The target is a sensor domain-containing protein from Streptosporangiaceae, and the sequence shown may be just one of its domains. Its binding site lies mostly on strands and loops, where aromatic and aliphatic side chains mix with acidic ones.

Target sequence: MISVTLSLLLALSPATAIEIPKNFLISERDARRHLSPADAEEQGHEISDKLTKPLELNPCGHRRAVDRDRAAIRTITHWTSAPGYSSEQLVIYKGPRAAHSAFTGLRAEVKRCARKGDPSEPRIKIRWRTSKATAGDESIGMGYQTWQDGSVNETITGIVARRGSALMIYTTTEGIYDPGRLTKNARKMAIKVCKLPGVC

The starting design is a minibinder of 87 residues: MPKKDFVTNPTARVVFRSLASRMRELIAAGKIDSPEAAEVLRQLRELLREYGDAMVASHIGLLARVLRKAGIPEETVRGLEEAARER

A model of the two together, with the target as the first chain:
């Protein structure tokens, strides 16, 4: 009797507002650390929990209908004067179907928009590429190069992974940060997100 | 009207990076009063009217420190900083 009642209560629990705990993201402690004045001259971080934040890898440059199914998000960006850019983004969707839809949408978009550019800037070309990745329930390596006047301007390496209702994205400028760390971090986060209620 | 994010507009990000880099080169060459420097600052301001995010605001903050040390007028530097923070 009590076991059945408890199971019914768990099944009937209202949709829980998922909160990402402070310092939950792998880079978050470093991003929250006070920088010395010397370090602050050469680098910076930004942490955002805004649900409207664009995905850090977005080949078609569009907002998505599935963005309405986000329950929580945290985006951490790090930049350096050298110049370098890296990011960590965790999105918790209301369910695993929404997270899967977001993942498959990104996979489709990277093919569809692989060479999407801006006609107003014809001297700048963008080329997206994919690779295999192993993290979480499903994952894909995806990145891009920007070209200006026939020369590579920047190379961005990234990984997208899903675990349950969570989507995680890791990016880095190639040559500035260790790209092997992206897969390692995606794997760690894919385990860690299962500590959040209802994600796995 | 909300600005477009640089993260979803890689072309705009390349333009921003090129302008910022060009400005630093002109400063290093001692050419802050040149027509080239004025044009770069004008183009940066125009770009920031349409695009912005926290990363670019951070980069403008650092560029602003370089611009102030180089002697760019405070009105100009403050204008860039305010444009970068507008959403």
């Amino acid at each position: 009797m009590i076991s059945v009642t408890l199971s019914l209560l768990l099944a009937l629990s209202p949709a829980t507002a998922i909160e990402i705990p402070k310092n939950f993201l792998i880079s978050e402690r470093d991003a929250r650390r006070h920088l010395s004045p010397a370090d602050a001259e050469e680098q910076g971080h930004e942490i955002s929990d805004k649900l409207t934040k664009p995905l850090e890898l977005n080949p078609c440059g569009h907002r998505r209908a599935v963005d309405r199914d986000r329950a929580a998000i945290r985006t951490i960006t790090h930049w350096t004067s050298a110049p370098g850019y890296s990011s960590e983004q965790l999105v918790i969707y209301k369910g695993p179907r929404a997270a899967h839809s977001a993942f498959t949408g990104l996979r489709a978009e990277v093919k569809r928009c692989a060479r999407k550019g801006d006609p107003s800037e014809p001297r700048i070309k963008i080329r997206w590429r994919t690779s295999k990745a192993t993290a979480g329930d499903e994952s894909i390596g995806m990145g891009y190069q920007t070209w200006q006047d026939g020369s590579v301007n920047e190379t961005i390496t990234g990984i997208v992974a899903r675990r349950g209702s969570a989507l995680m994205i890791y990016t880095t400028t190639e040559g500035i940060y260790d790209p092997g760390r992206l897969t390692k971090n995606a794997r760690k986060m894919a385990i860690k997100v299962c500590k959040l209620p209802g994600v796995c | 009207m909300p600005k477009k994010d640089f993260v979803t507009n890689p072309t705009a990000r390349v333009v921003f990076r090129s302008l910022a880099s060009r400005m630093r080169e002109l400063i290093a060459a001692g050419k802050i009063d040149s027509p080239e420097a004025a044009e770069v600052l004008r183009q940066l301001r125009e770009l920031l009217r349409e695009y912005g995010d926290a990363m670019v605001a951070s980069h403008i903050g650092l560029l602003a420190r370089v611009l102030r040390k180089a002697g760019i007028p405070e009105e100009t530097v403050r204008g860039l900083e305010e444009a970068a923070r507008e959403r």

The binder meets the site through helix 1, the loop before it, and helix 3. All structures and changes in binding here are computed, not measured. Each trial is compared with the working design, the best variant up to that point.

## Trial 1: T8S

The binder's loop residue T8 rests on the target's P54. What happens when T8S removes its methyl group?

Computed binding goes up, and S8 enters the working design. The serine hydrogen-bonds to target E56, which may explain the gain, while binder V7 picks up contact with target T77.

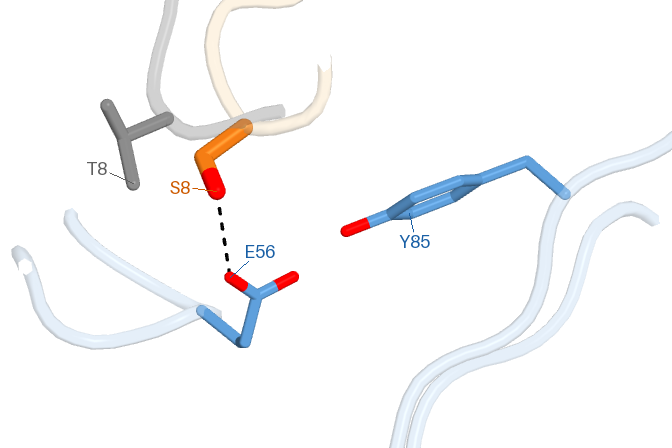
T8S, with the old side chain in gray, the new one in orange, and target E56 and Y85 in blue. The close-ups each come from a single predicted structure, whose polar contacts are dashed; the description keeps to bonds found in a majority of the models.

## Trial 2: S8G/R87I

Binder S8 bonds to target E56, while the terminal R87 forms a salt bridge with target E46 near the like-charged K50. How does S8G/R87I fare?

It scores far below the working design. Neither new residue holds a lasting contact, and the binder shifts. Either lost polar interaction could be responsible.

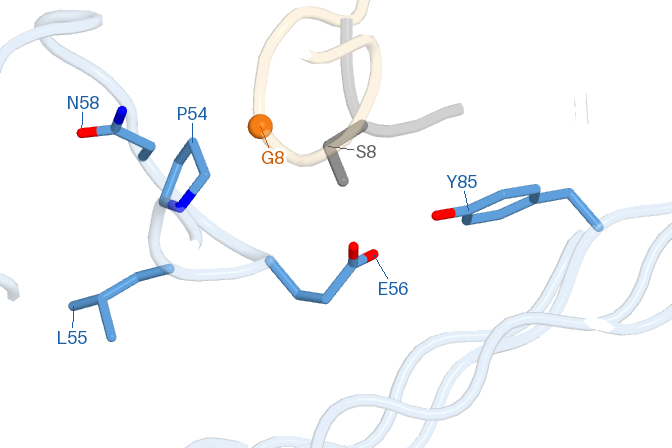
S8G beside target P54, L55 and E56.

## Trial 3: R13L/A54M

On helix 1, R13 hydrogen-bonds to target Y144 and pairs with E154. On helix 3, A54 lies against target E46 and W79. What does R13L/A54M do?

Computed binding drops sharply, and the binder can no longer be placed reliably. Lost arginine bonds, crowding at position 54, or both may be the cause.

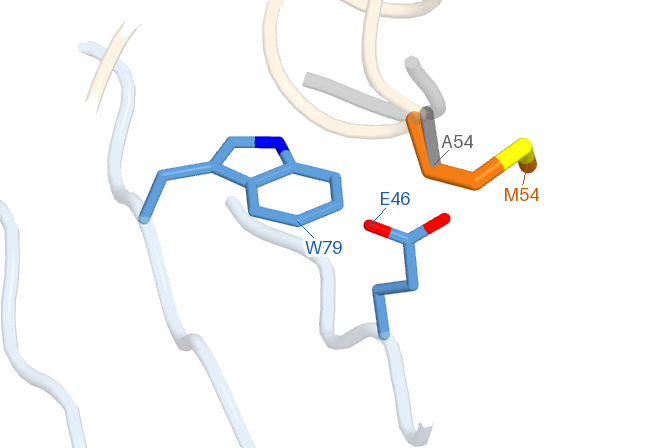
A54M, overlaid on the earlier pose, with target E46 and W79.

## Trial 4: V7L/G52P

In the binder's loops, V7 touches target T77 and Y85, while G52 has no consistent partner. What follows from V7L/G52P?

The pair is predicted to destabilize the complex greatly. L7 keeps only Y85, the binder moves, and helix 3 loses contacts with target E46 and W79. Either the longer leucine or the rigid proline might displace it.

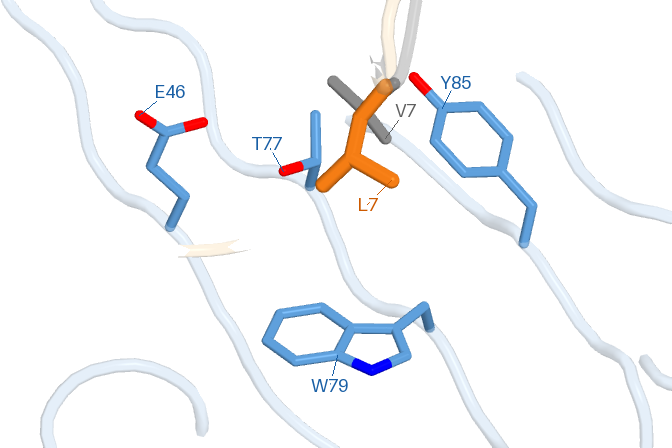
V7L among target T77, W79 and Y85.

## Trial 5: D5M/R17V

Loop residue D5 forms a salt bridge with target K53, and R17 on helix 1 bonds to target N153 and E154. What if D5M/R17V makes both nonpolar?

This variant is predicted to bind much more weakly. M5 finds no stable partner, V17 meets target P83, and the binder repositions. Losing both salt bridges may be costly, though their effects cannot be separated here.

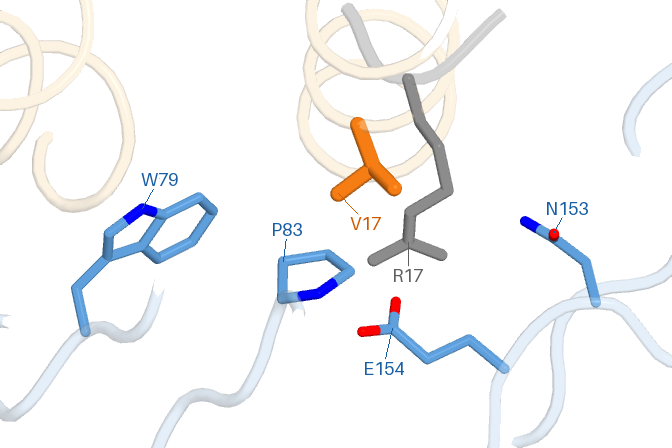
R17V near target P83, N153 and E154.

## Trial 6: D53S

Just before helix 3, binder D53 sits near the target's E46, another negative charge. How does the neutral substitution D53S compare?

It scores far lower. S53 only grazes E46, and binder R17 loses a hydrogen bond to target N153. These small contact changes do not readily explain so large a drop.

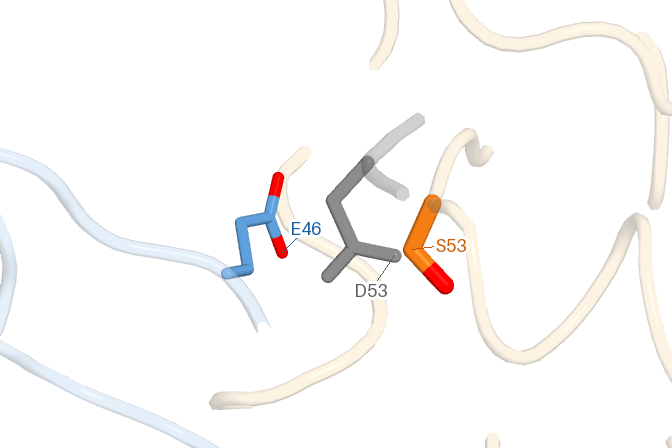
D53S next to target E46.

## Trial 7: R65Q

R65 on helix 3 forms a salt bridge with target E41. What is the effect of removing its charge with R65Q?

Computed binding hardly changes, and the working design keeps R65. Q65 makes only glancing contact with E41, which suggests that the bridge contributes little.

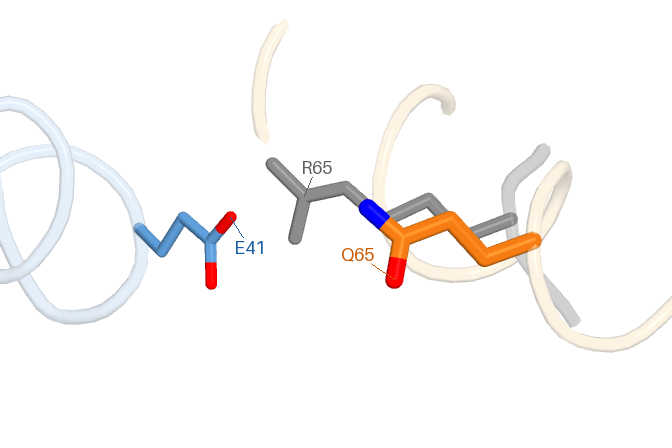
R65Q beside target E41.

## Trial 8: A54D/M55F

On helix 3, A54 touches target E46 and W79, and M55 also leans on W79. Where does A54D/M55F land?

It falls far below the working design. F55 stays against W79, but D54 leaves that ring and only brushes E46. An acid probably suits this spot beside a glutamate poorly, although F55 may share the blame.

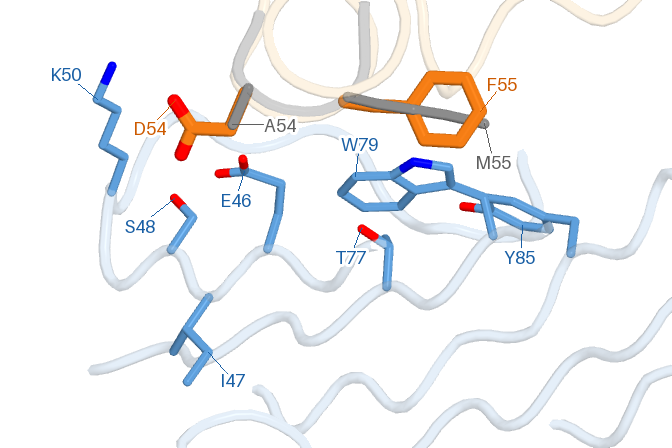
A54D/M55F with target E46, W79 and Y85.

## Trial 9: M55W

Binder M55 lies on the ring of target W79. What happens when M55W supplies a second tryptophan?

Computed binding goes down. W55 still contacts W79, but binder R17 loses a hydrogen bond to target N153. A bulky, rigid ring may fit less easily than flexible methionine.

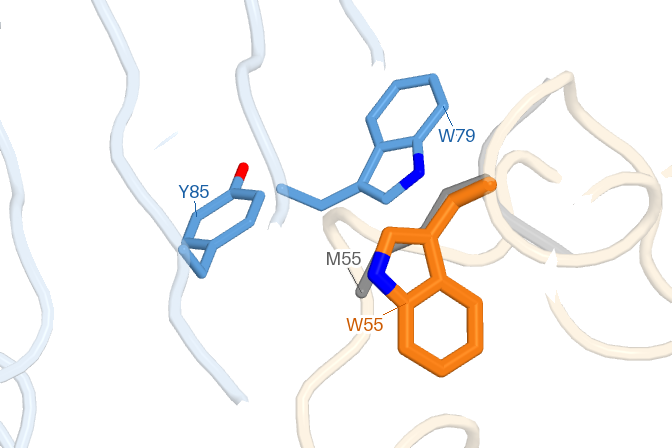
M55W against target W79 and Y85.

## Trial 10: M55F

How does a smaller ring, M55F alone, compare with methionine against target W79?

It too is predicted to bind more weakly. F55 keeps the contact, but binder S58 loses its hydrogen bond to W79. The two aromatic substitutions together suggest a preference for a slender side chain here.

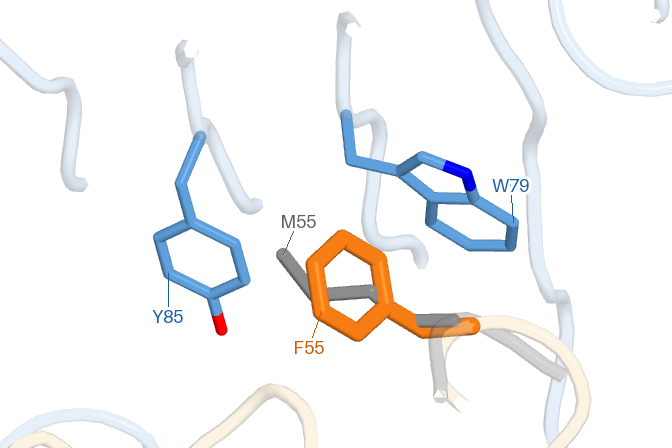
M55F against target W79 and Y85.

## Trial 11: S58N/H59R

Further along helix 3, S58 hydrogen-bonds to target W79, and H59 rests against it. What comes of S58N/H59R?

The variant scores about level with the working design and is not kept. N58 skims target A40 and W79, while R59 hydrogen-bonds to the backbone of target T80. The new bond may offset the lost contacts.

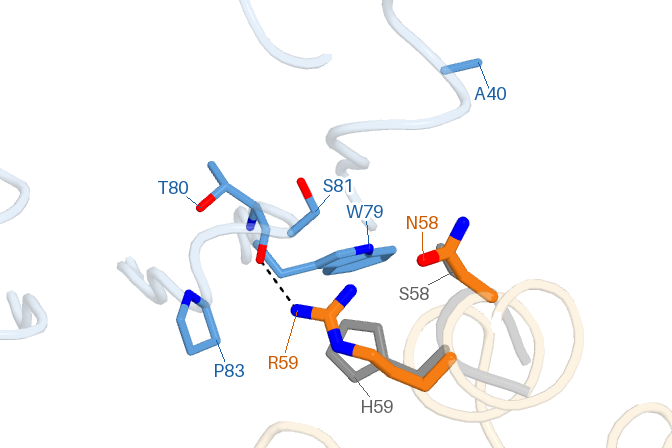
S58N/H59R with target A40, W79 and T80.

## Trial 12: V15R

V15 on helix 1 touches target E121. What does V15R do by placing a positive charge there?

It is predicted to destabilize the complex. R15 does form a salt bridge with E121, while binder V7 loses target T77. The bridge may not repay the cost of immobilizing a long side chain and stripping away its water.

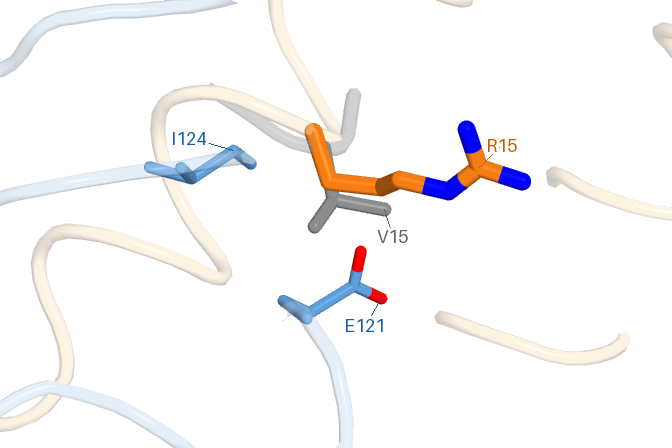
V15R near target E121 and I124.

## Trial 13: A54I

Binder A54 sits against target E46 and W79. How does the larger, branched side chain of A54I fare?

Computed binding decreases. I54 retains E46 but not W79, and binder S58 loses its hydrogen bond to that tryptophan. Extra bulk probably disturbs the seating of helix 3, consistent with the variants carrying A54M and A54D.

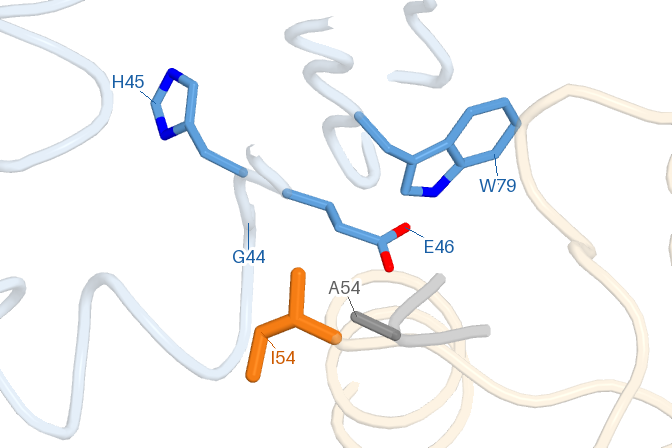
A54I among target G44, E46 and W79.

## Trial 14: R17F

Binder R17 hydrogen-bonds to target N153 and forms a salt bridge with E154. What happens when R17F puts an aromatic ring in its place?

The variant is predicted to bind more tightly and becomes the working design. F17 settles on target P83. Binder R13 and S18 gain hydrogen bonds to target Y85 and Q148, respectively, while S8 loses its bond to target E56. Covering the proline with a broad ring may help. Valine also reached P83, but it is smaller and came with D5M.

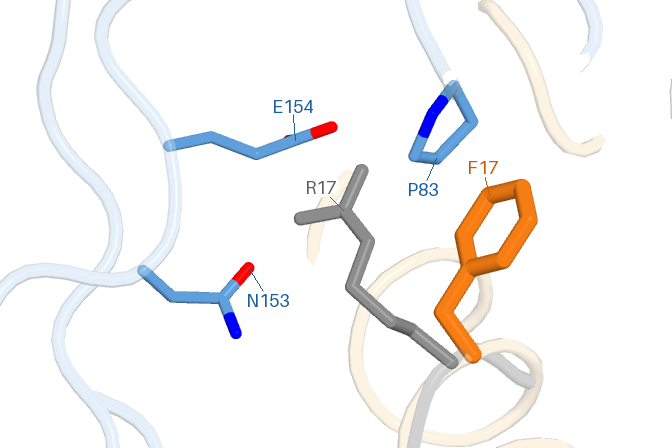
R17F with target P83, N153 and E154.

## Trial 15: S8T/D53S

Binder S8 now only brushes target P54 and L55, and D53 scarcely reaches target E46. How does S8T/D53S do in this setting?

Computed binding rises, and both substitutions are carried forward. T8 lies against target P54 and E56, while S53 has no steady partner. With the serine's hydrogen bond already gone, threonine may offer better packing. Neither substitution can take sole credit, but the contrast with trials 1 and 6 suggests that context matters.

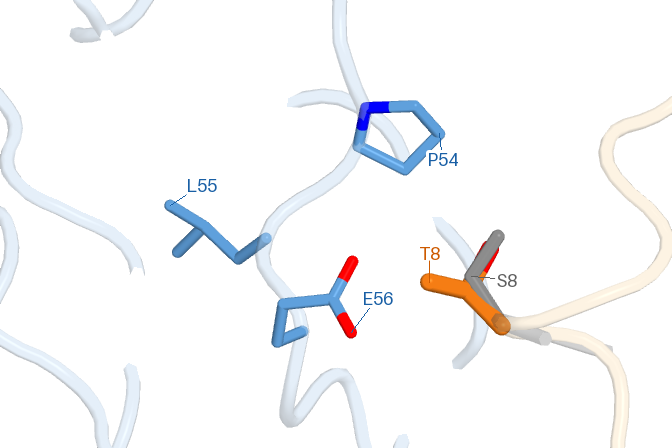
S8T beside target P54, L55 and E56.

## Trial 16: V7Y

Loop residue V7 rests on target Y85. What does enlarging it with V7Y bring?

The variant scores below the working design. Y7 touches target T77 and Y85 and hydrogen-bonds to E46, but binder S58 loses its bond to target W79. The added contacts may come at the expense of helix 3.

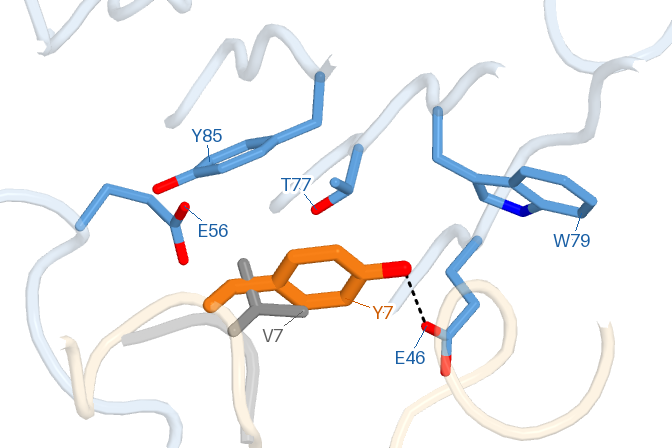
V7Y among target E46, T77 and Y85.

## Trial 17: T8V/P73S

Binder T8 contacts target P54 and E56, whereas loop residue P73 has no regular target contact. What results from T8V/P73S?

Computed binding stays about the same, and neither substitution is kept. V8 touches target P54 and G61, and S73 remains unengaged. Binder V7 trades target Y85 for P54 and E56, so gains and losses may balance.

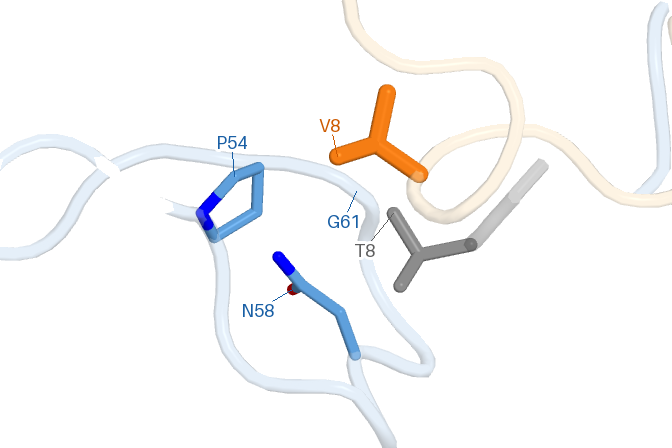
T8V near target P54, N58 and G61.

## What the predictions favor

The best design comes from trial 15 and scores far above the start. Because position 8 returns to threonine, it differs only by R17F/D53S.

Final sequence: MPKKDFVTNPTARVVFFSLASRMRELIAAGKIDSPEAAEVLRQLRELLREYGSAMVASHIGLLARVLRKAGIPEETVRGLEEAARER

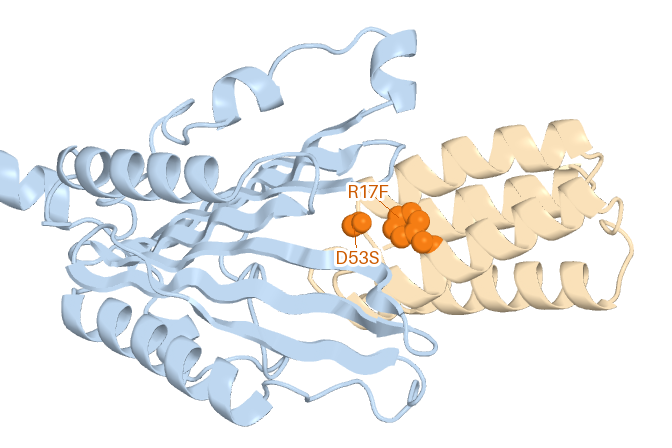
The final complex, with the target in pale blue, the binder in pale orange, and the R17F/D53S side chains as orange spheres.

On helix 1, the predictions favor phenylalanine at position 17 against target P83. They also support keeping R13 for target Y85, Y144 and E154, although it is replaced only in a pair. Binder P10 and V14, never varied, supply packing around target I126 and I124. The preceding loop does best with valine at 7 and a small side chain at 8, while D5 pairs with target K53.

On helix 3, the favored arrangement surrounds target W79 with a small A54 and a flexible M55. Positions 58, 59 and 65 tolerate the polar replacements tried, and serine at 53 is favored only alongside T8 and F17.

The predictions discourage bulk at 7 and 54, aromatic rings at 55, and arginine at 15. They appear to reward a close fit more consistently than an added salt bridge or hydrogen bond.